The target was a Rosistilla protein annotated as a nickel uptake substrate-specific transmembrane region, possibly a single domain of it: MRNLITTLRLALCSLPLLVGCGQQQFPGEQPVFPIEGVVTVDGKPVENIQIALHPAGDLNAEKPFYPQGFTDAEGNVKVSTYADGDGAPAGDYRVTFVLKEYNLLSRSFTGPNRLSAQYADSAKTPITLSVGPDQSNDLGKLDFESN

The starting design was an antibody Fv: VH: QVQLPESGPRLVKPSETLSLTCSVSGELISGDNVLWTWIRQHPGKGLEWIGNIVYTGGSIYSPSLKTRLTISIDTSKNQFYLRLNSATAADTAVYYCARDEAHWLSGSGPYTAIDVWGQGTTVTVSS VL: DIVMTQSPLSLPVTPGEPASISCRSSQSLLNRYGMNQLDWYLQKPGQSPQLLIYLASRRFSGVPDRFSGSGSGTYFTLKISRVEAEDVGVYYCMQQFDILDTFGQGTKVEIK

Predicted starting complex, target first:
């Protein structure tokens, strides 16, 4: 039965023997590692800043992946790839940040970006992160100026 | 407790306009986090989404009904409305109003869920 | 429109036994932020629908833990670990990925 892979989704990272483990894997998925960071705008935490991790180099993934997330009410970064809060695959990333208002009727983020356009452009953002096992994958404290 | 009673004529003649009111109680309809929604269910059939409205008046309509459908809102009466022109027997159904409420899953973004339904009102389109 | 297809359409069950309902969408319901925009509803006989599961796997407040949702992308499953008599009714999946929400056809669960 091919269900063994599915049943392994539930448990193993809670064991004390596994340092820096990724999330459970399915065919075509890569191991993922948690991402940390705190974001402020004009010195204050801001919720709902959109964060995306853009691979800096060539990737030979069988299945595309898009590590993305938002800041919470305290400005904490949360990144998801395959499951809520699971982080991102190992690799080097350029990190983009966008703050736009959400439009409920269209279910989309609209309006002007309240952060500098350089942070929205994966080619121009000065922010990078190297993600790996057995380390803290931490953006640190990032303070942006609002437009 | 939020409640969403539907009201309006239970019998509508073909070619006439089907008109329903949803009266929202237990909260103000003017919240910016709700898609106020109409859903119907034909006899012996499943659920069909009809359309929604936000409190400022913006609406999305099902493409199959769009040419005959108007959804409107009156925040001073705490009500929203369904109007379906040129009714036919195919419009015979139980009509529900519903609250499709927006939430933010902290760190993961927005979602909506229909967490309150009216009791439903049966409308028959027949000569 | 996103087409939602449920299987089976009719599910006779014995109390105390598990039940499983599938829902397939014509396109992925996984949004760019990693959330599957798929909900499950139960309409008990003579009642309005009620929310059971949102975001594919999250139980709504007050829903017993014998109900669980799983799946991602285009294929989703609702499971009842031990069916009780109060679980009879019609189960619907619904997508909220598109601005045009659509329901599955429904799965009627009844005690045999």
């Amino acid at each position: 039965m091919r269900n063994l892979i599915t049943t392994l989704r539930l448990a193993l990272c809670s064991l004390p023997l596994l340092v820096g483990c990724g999330q459970q894997q399915f065919p075509g998925e890569q191991p993922v590692f948690p991402i940390e960071g705190v974001v402020t705008v004009d010195g204050k935490p801001v919720e709902n800043i959109q964060i995306a991790l853009h691979p800096a180099g060539d990737l030979n993934a069988e299945k595309p992946f898009y590590p993305q997330g938002f800041t919470d009410a305290e400005g904490n970064v949360k990144v998801s790839t395959y499951a809520d809060g699971d982080g991102a695959p190992a690799g080097d990333y350029r990190v983009t940040f966008v703050l736009k208002e959400y439009n409920l009727l269209s279910r989309s983020f609209t309006g002007p970006n309240r952060l500098s356009a350089q942070y929205a452009d994966s080619a121009k953002t000065p922010i990078t992160l190297s993600v790996g096992p057995d380390q803290s994958n931490d953006l640190g404290k990032l303070d942006f100026e609002s437009n | 407790q939020v409640q969403l009673p539907e009201s309006g004529p239970r019998l509508v003649k073909p070619s006439e306009t089907l008109s329903l009111t949803c009266s929202v109680s237990g909260e103000l309809i003017s919240g910016d986090n709700v898609l106020w929604t109409w859903i119907r269910q034909h006899p012996g059939k499943g659920l069909e989404w009809i359309g929604n409205i936000v409190y400022t008046g913006g609406s999305i309509y099902s493409p199959s009904l769009k040419t005959r459908l108007t959804i409107s809102i009156d925040t001073s009466k705490n009500q929203f409305y369904l109007r379906l022109n040129s009714a036919t027997a195919a419009d015979t159904a139980v009509y529900y109003c519903a609250r499709d409420e927006a939430h933010w899953l902290s760190g993961s973004g927005p979602y909506t869920a229909i967490d309150v339904w009216g009791q439903g009102t049966t409308v028959t389109v027949s000569s | 429109d996103i087409v939602m297809t449920q299987s089976p359409l009719s599910l006779p069950v014995t109390p105390g036994e598990p039940a499983s309902i599938s829902c397939r969408s014509s396109q992925s319901l996984l949004n760019r932020y990693g959330m599957n925009q798929l909900d499950w509803y139960l309409q008990k006989p003579g009642q309005s629908p009620q929310l059971l599961i949102y975001l594919a796997s999250r139980r709504f407040s007050g829903v017993p833990d014998r109900f669980s949702g799983s799946g991602s992308g285009t294929y989703f499953t609702l499971k009842i670990s031990r069916v009780e008599a109060e679980d009879v009714g019609v189960y619907y999946c619904m997508q909220q990925f598109d601005i045009l929400d659509t329901f599955g056809q429904g799965t009627k669960v009844e005690i045999k």

The site combined strand residues, including Q68, F70 and K78, with loop residues, including D84 and a stretch from Y102 to F109. Target residues carry no prefix here, while H: and L: mark the antibody's heavy and light chains, each numbered sequentially. All structures and effects on binding were predicted by computation, and none was measured in a laboratory.

In the starting model, CDR-H3 lay against the aromatic rings of F70, Y102 and F109 and reached K78 and D84. H:L35, H:V54, H:I60 and H:A102 together covered L104 and L105, while H:D100 and L:D101 formed salt bridges with R107. Each new design was made from the best one so far, the incumbent, and compared with it.

The first change, W to R at position H:104 in CDR-H3, was expected to reduce affinity. The tryptophan had rested against N48, F70, Y102 and F109, whereas arginine formed a salt bridge with E47. One ion pair was apparently poor compensation for a broad ring seated among aromatic neighbours, and the starting design remained the incumbent.

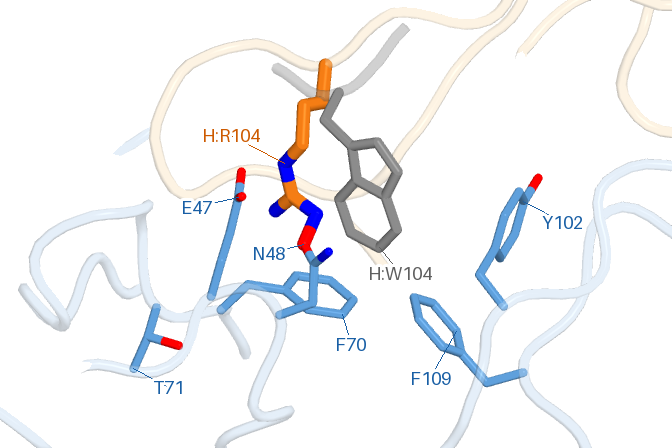
W to R at H:104, with the old side chain in gray, the new one in orange, and target residues including E47, F70, Y102 and F109 in blue. Each close-up shows one of several predicted models, with close polar atoms joined by dashes; some don't hold up in repeat predictions, and the text doesn't count them.

Changing I to E at position L:99 in CDR-L3 left predicted affinity about the same. Isoleucine had packed against S106, while glutamate only grazed L105, S106 and R107. The lost packing seemed to count for little, but the change offered no advantage and was set aside.

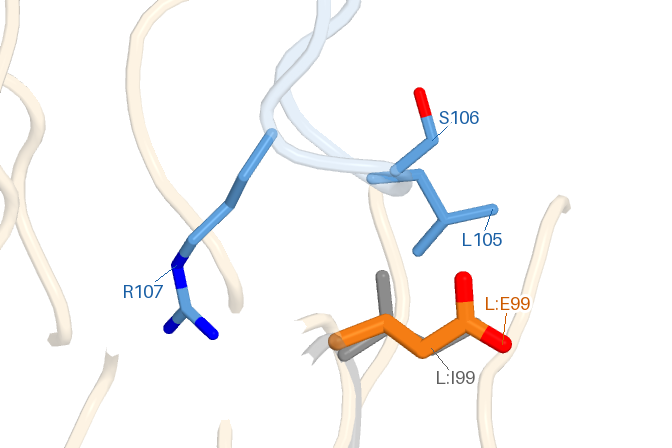
I to E at L:99, beside L105, S106 and R107.

W to F at position H:104 was expected to have little effect on affinity. Phenylalanine preserved the contacts with N48, Y102 and F109, though not with F70. A smaller aromatic ring could apparently do most of the work that arginine could not. Tryptophan stayed in place.

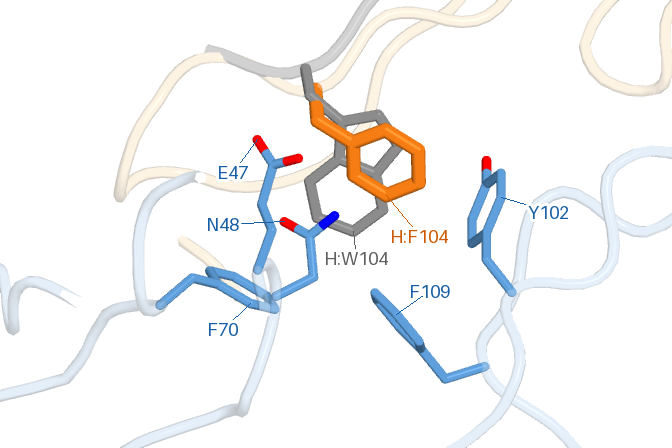
W to F at H:104, among N48, F70, Y102 and F109.

The design with G to D at position H:107 in CDR-H3 was expected to reduce affinity sharply. Glycine had made a backbone-to-backbone hydrogen bond with F70; aspartate instead pressed against D84, bringing two negative charges together. H:S106 took over the bond to F70 and L:Q96 gained packing with R107, but H:S108 lost its bond to K78, and H:I60 and H:A102 lost contact with L105 and L104, respectively. Repulsion and added bulk probably shifted the fit well beyond the changed residue.

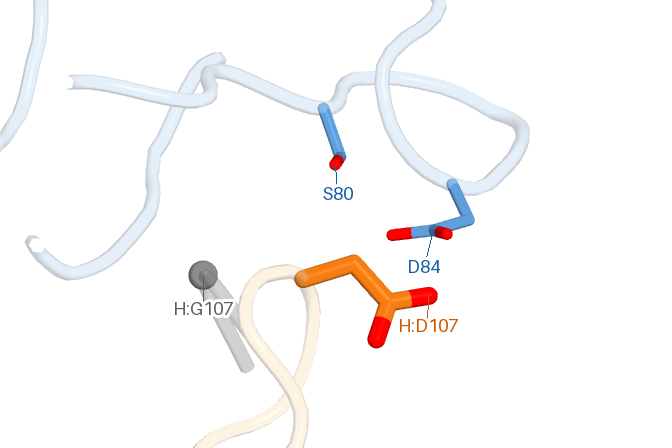
G to D at H:107, near S80 and D84, with the old binder laid onto the new pose.

In CDR-L1, R to Y at position L:32 was expected to reduce affinity. A backbone hydrogen bond with Q68 gave way to packing against the same residue, and H:A102 lost contact with L104. A ring against this polar side chain may have been too small a gain to offset those losses.

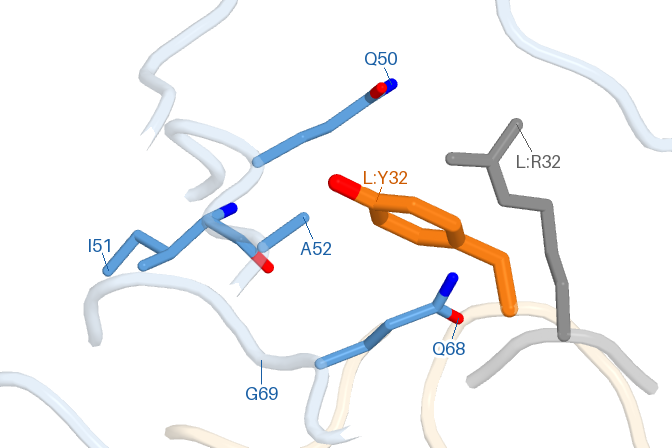
R to Y at L:32, near Q50, Q68 and G69.

No appreciable shift in affinity was predicted for D to I at position L:101 in CDR-L3. The salt bridge with R107 disappeared, leaving only a glancing contact, and L:D98 lost its backbone hydrogen bond to that arginine. New packing by L:I99 and the surviving salt bridge from H:D100 may have kept R107 adequately held. The change was not adopted.

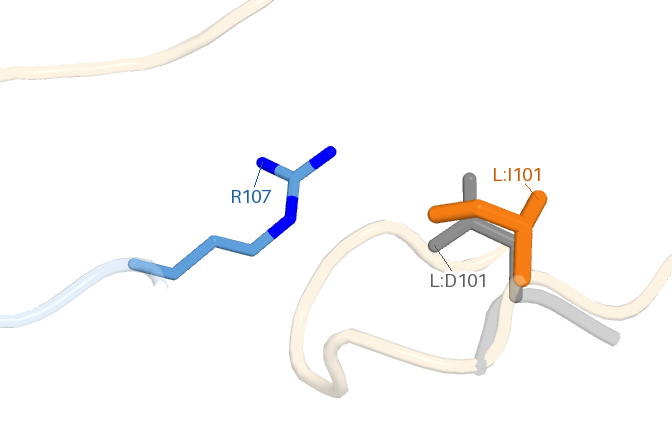
D to I at L:101, beside R107.

S to R at position H:108 in CDR-H3 was expected to enhance affinity, and this design became the incumbent. Serine had hydrogen-bonded to K78 and D84. Arginine lay against S80 and formed a salt bridge with D84. Either its charge or its longer reach could have supplied the benefit, since this comparison did not separate them.

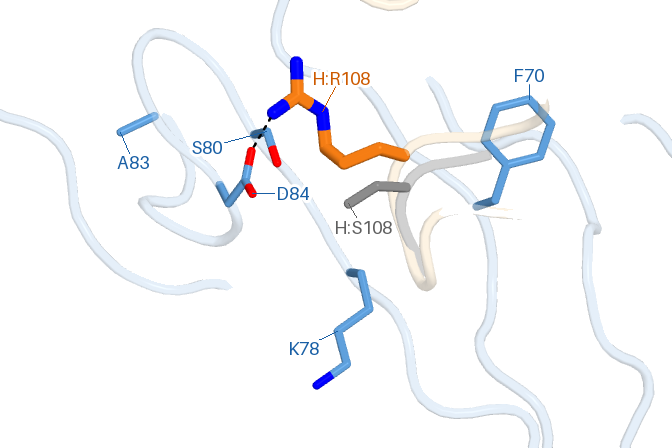
S to R at H:108, with K78, S80 and D84.

G to P at position H:109, the next residue in the loop, was expected to reduce affinity greatly. Glycine had only brushed F70. Proline packed against both F70 and F109, but H:W104 lost those same partners and H:A102 lost L104. The rigid ring seemed to win its contacts by displacing more useful ones.

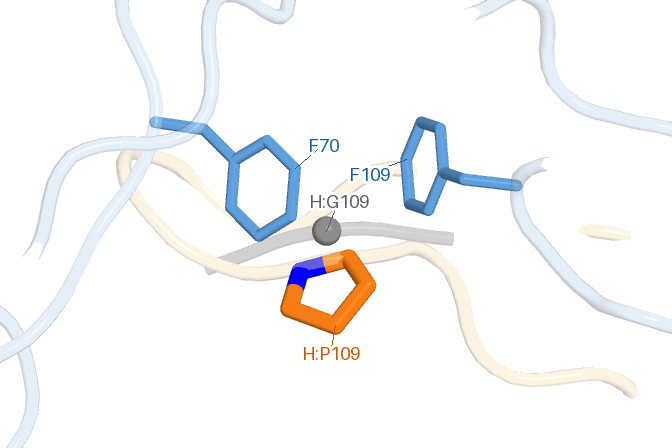
G to P at H:109, beside F70 and F109.

Tried again, now alongside H:R108, W to R at position H:104 was still expected to reduce affinity. Arginine packed and paired with E47 and hydrogen-bonded to N48, but gave up the aromatic cluster. Elsewhere, H:V54 gained contact with L104 as H:A102 lost it, and H:L105 met D84. Even these additions apparently could not replace the tryptophan's packing.

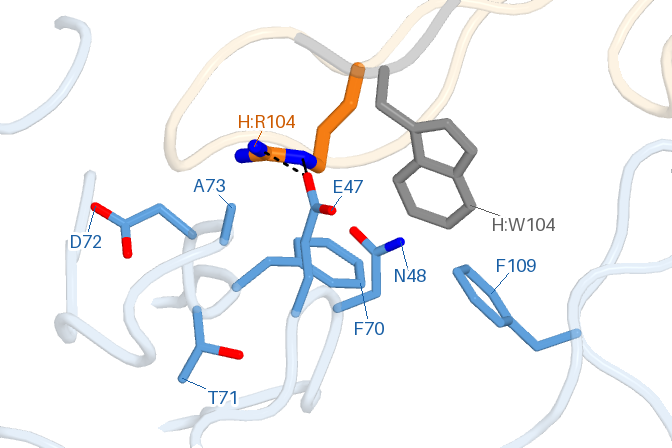
W to R at H:104, with E47, N48, F70 and F109.

A large reduction in affinity was expected from R to T at position H:108. Threonine restored serine-like hydrogen bonds to K78 and D84, at the cost of the salt bridge and the contact with S80. L:Q96 also lost its backbone hydrogen bond to R107. Together with the original serine, this suggested that short hydroxyl side chains served the position less well.

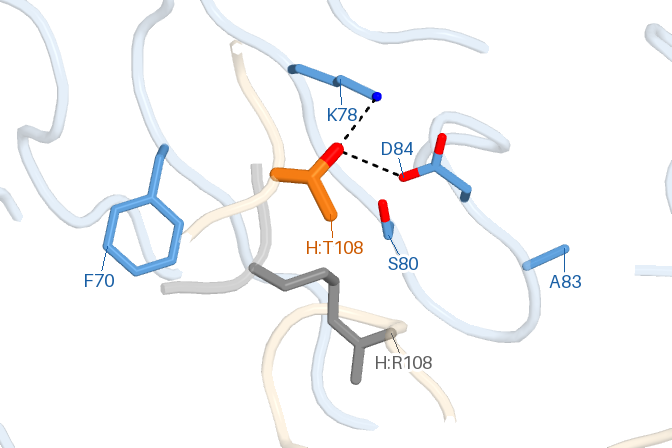
R to T at H:108, with K78, S80 and D84.

In CDR-H1, V to Q at position H:34 made little difference to predicted affinity and was not kept. Both side chains merely skirted L104, as would suit a position at the margin of the interface.

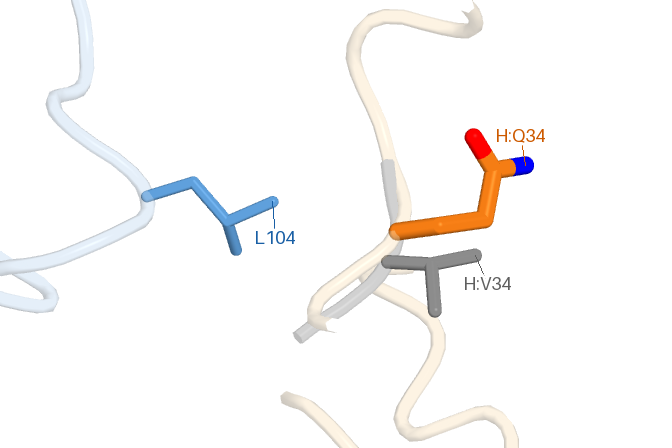
V to Q at H:34, near L104.

With I to Y at position L:99, affinity was expected to stay about level. Tyrosine gave up the packing against S106 and made only faint contact with L105, S106 and R107, while L:Q96 lost its backbone bond to R107. Aliphatic, acidic and aromatic residues had now fared alike here, suggesting a permissive position. Isoleucine was retained.

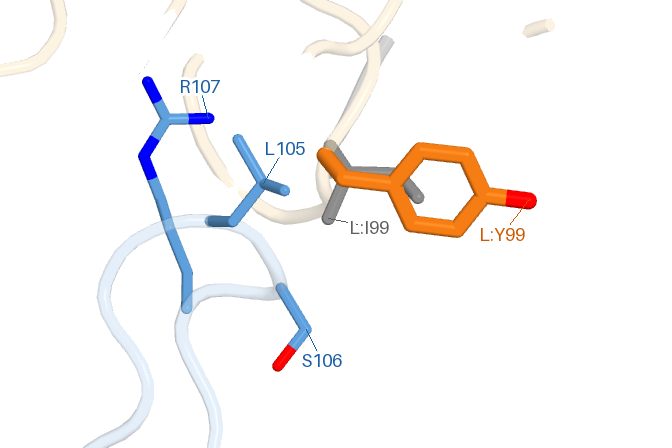
I to Y at L:99, beside L105, S106 and R107.

R to L at position H:108 was expected neither to enhance nor to reduce affinity appreciably. Leucine could form no salt bridge, but packed against K78 and D84. A positive charge therefore seemed dispensable if the side chain was long enough to cover this surface. The bond from L:Q96 to R107 was lost here too, so that loss alone was unlikely to explain the threonine result. Arginine remained in the incumbent.

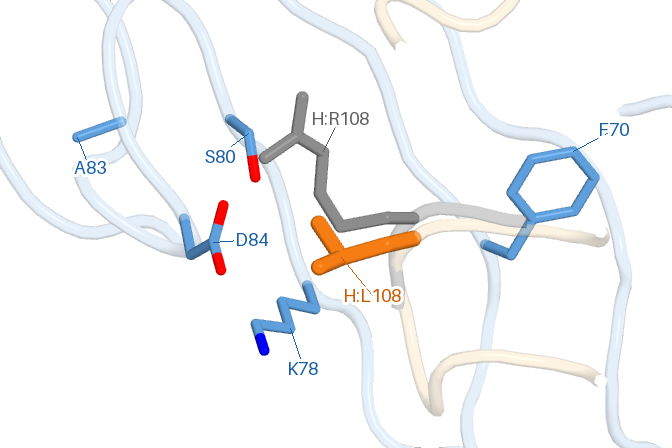
R to L at H:108, with K78, S80 and D84.

Changing G to N at position H:109 was expected to reduce affinity severely. Asparagine made fuller contact with F70 than glycine had, but H:R108 came away from S80 and L:Y33 from F109. Two very different replacements had now disturbed neighbouring contacts, which implied that the loop needed glycine's small size or its backbone freedom.

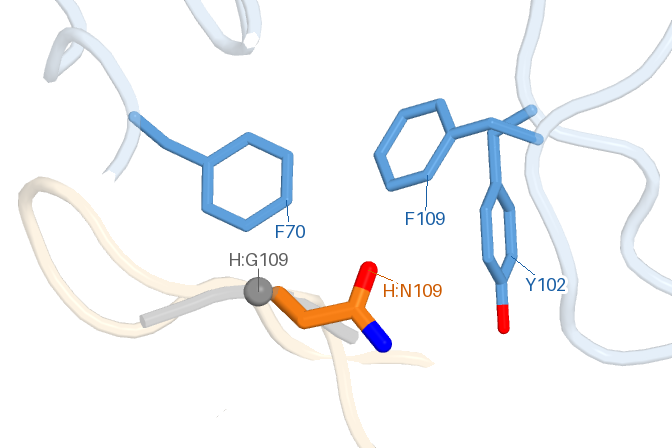
G to N at H:109, among F70, Y102 and F109.

The design carrying R to E at position L:32 was expected to enhance affinity and became the incumbent, with H:R108 retained. The backbone hydrogen bond with Q68 was lost, and glutamate scarcely reached Q68 or F109, so direct contacts did not explain the gain. Because tyrosine had lowered predicted affinity, simply removing arginine seemed insufficient. A longer-range effect of the negative charge was one possibility.

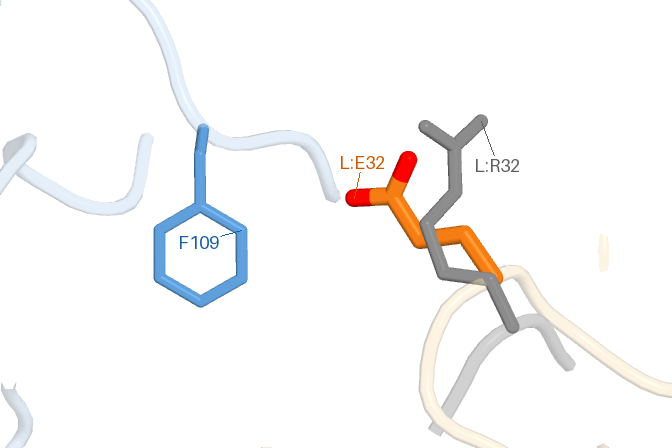
R to E at L:32, near F109.

Predicted affinity held roughly steady with R to K at position H:108. In the incumbent, arginine packed against S80 and D84 and formed a salt bridge with the latter. Lysine kept both interactions with D84 but not the contact with S80, consistent with several long side chains being suitable. It did not displace arginine.

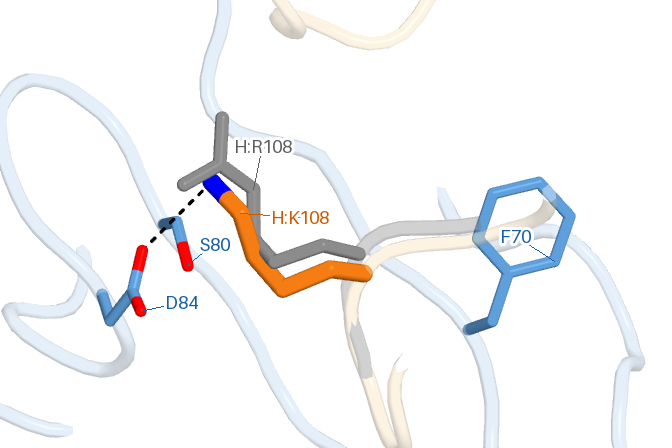
R to K at H:108, with F70, S80 and D84.

G to L at position L:34 in CDR-L1 was expected to leave affinity essentially unchanged. Leucine settled against Q68, which glycine had hardly met, while H:R108 lost contact with S80. The two effects may have cancelled, or both may have been small, and the change was not carried forward.

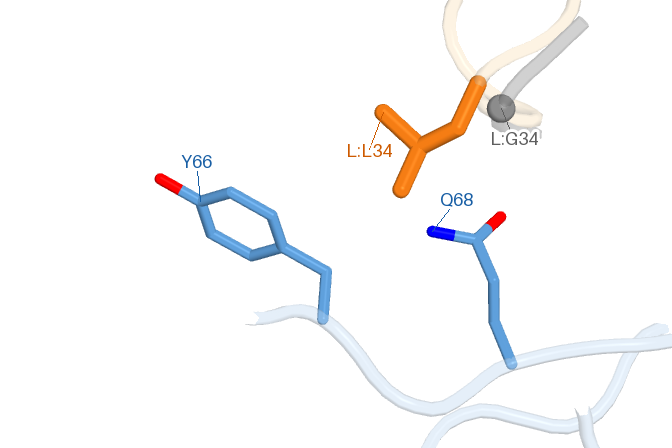
G to L at L:34, near Y66 and Q68.

The best design overall combined S to R at position H:108 with R to E at position L:32. Together these changes were expected to enhance affinity greatly over the start, and the interface was modelled with confidence. Its sequence was: VH: QVQLPESGPRLVKPSETLSLTCSVSGELISGDNVLWTWIRQHPGKGLEWIGNIVYTGGSIYSPSLKTRLTISIDTSKNQFYLRLNSATAADTAVYYCARDEAHWLSGRGPYTAIDVWGQGTTVTVSS VL: DIVMTQSPLSLPVTPGEPASISCRSSQSLLNEYGMNQLDWYLQKPGQSPQLLIYLASRRFSGVPDRFSGSGSGTYFTLKISRVEAEDVGVYYCMQQFDILDTFGQGTKVEIK

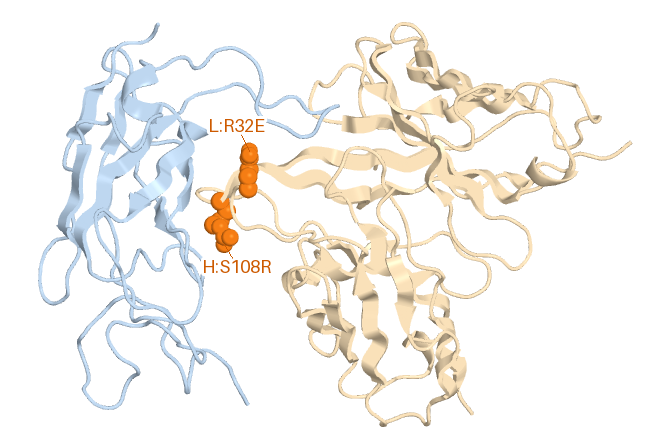
The final complex, with the target in pale blue, the binder in pale orange, and the changed side chains H:R108 and L:E32 as orange spheres.

Against this target, the predictions favored an interface centred on CDR-H3: an aromatic residue at H:104 facing Y102 and F109, glycines at H:107 and H:109 beside F70, and a long side chain at H:108 reaching D84, whether arginine, lysine or leucine. They preferred glutamate at L:32, for uncertain reasons. Hydrophobic cover for L104 and L105 and acidic partners for R107 persisted in the best design, although L:101 tolerated isoleucine, and L:99, L:34 and H:34 accepted the replacements tried. The choices to avoid were arginine at H:104, a short hydroxyl side chain at H:108, tyrosine at L:32, an acid at H:107 next to D84, and added bulk at H:109.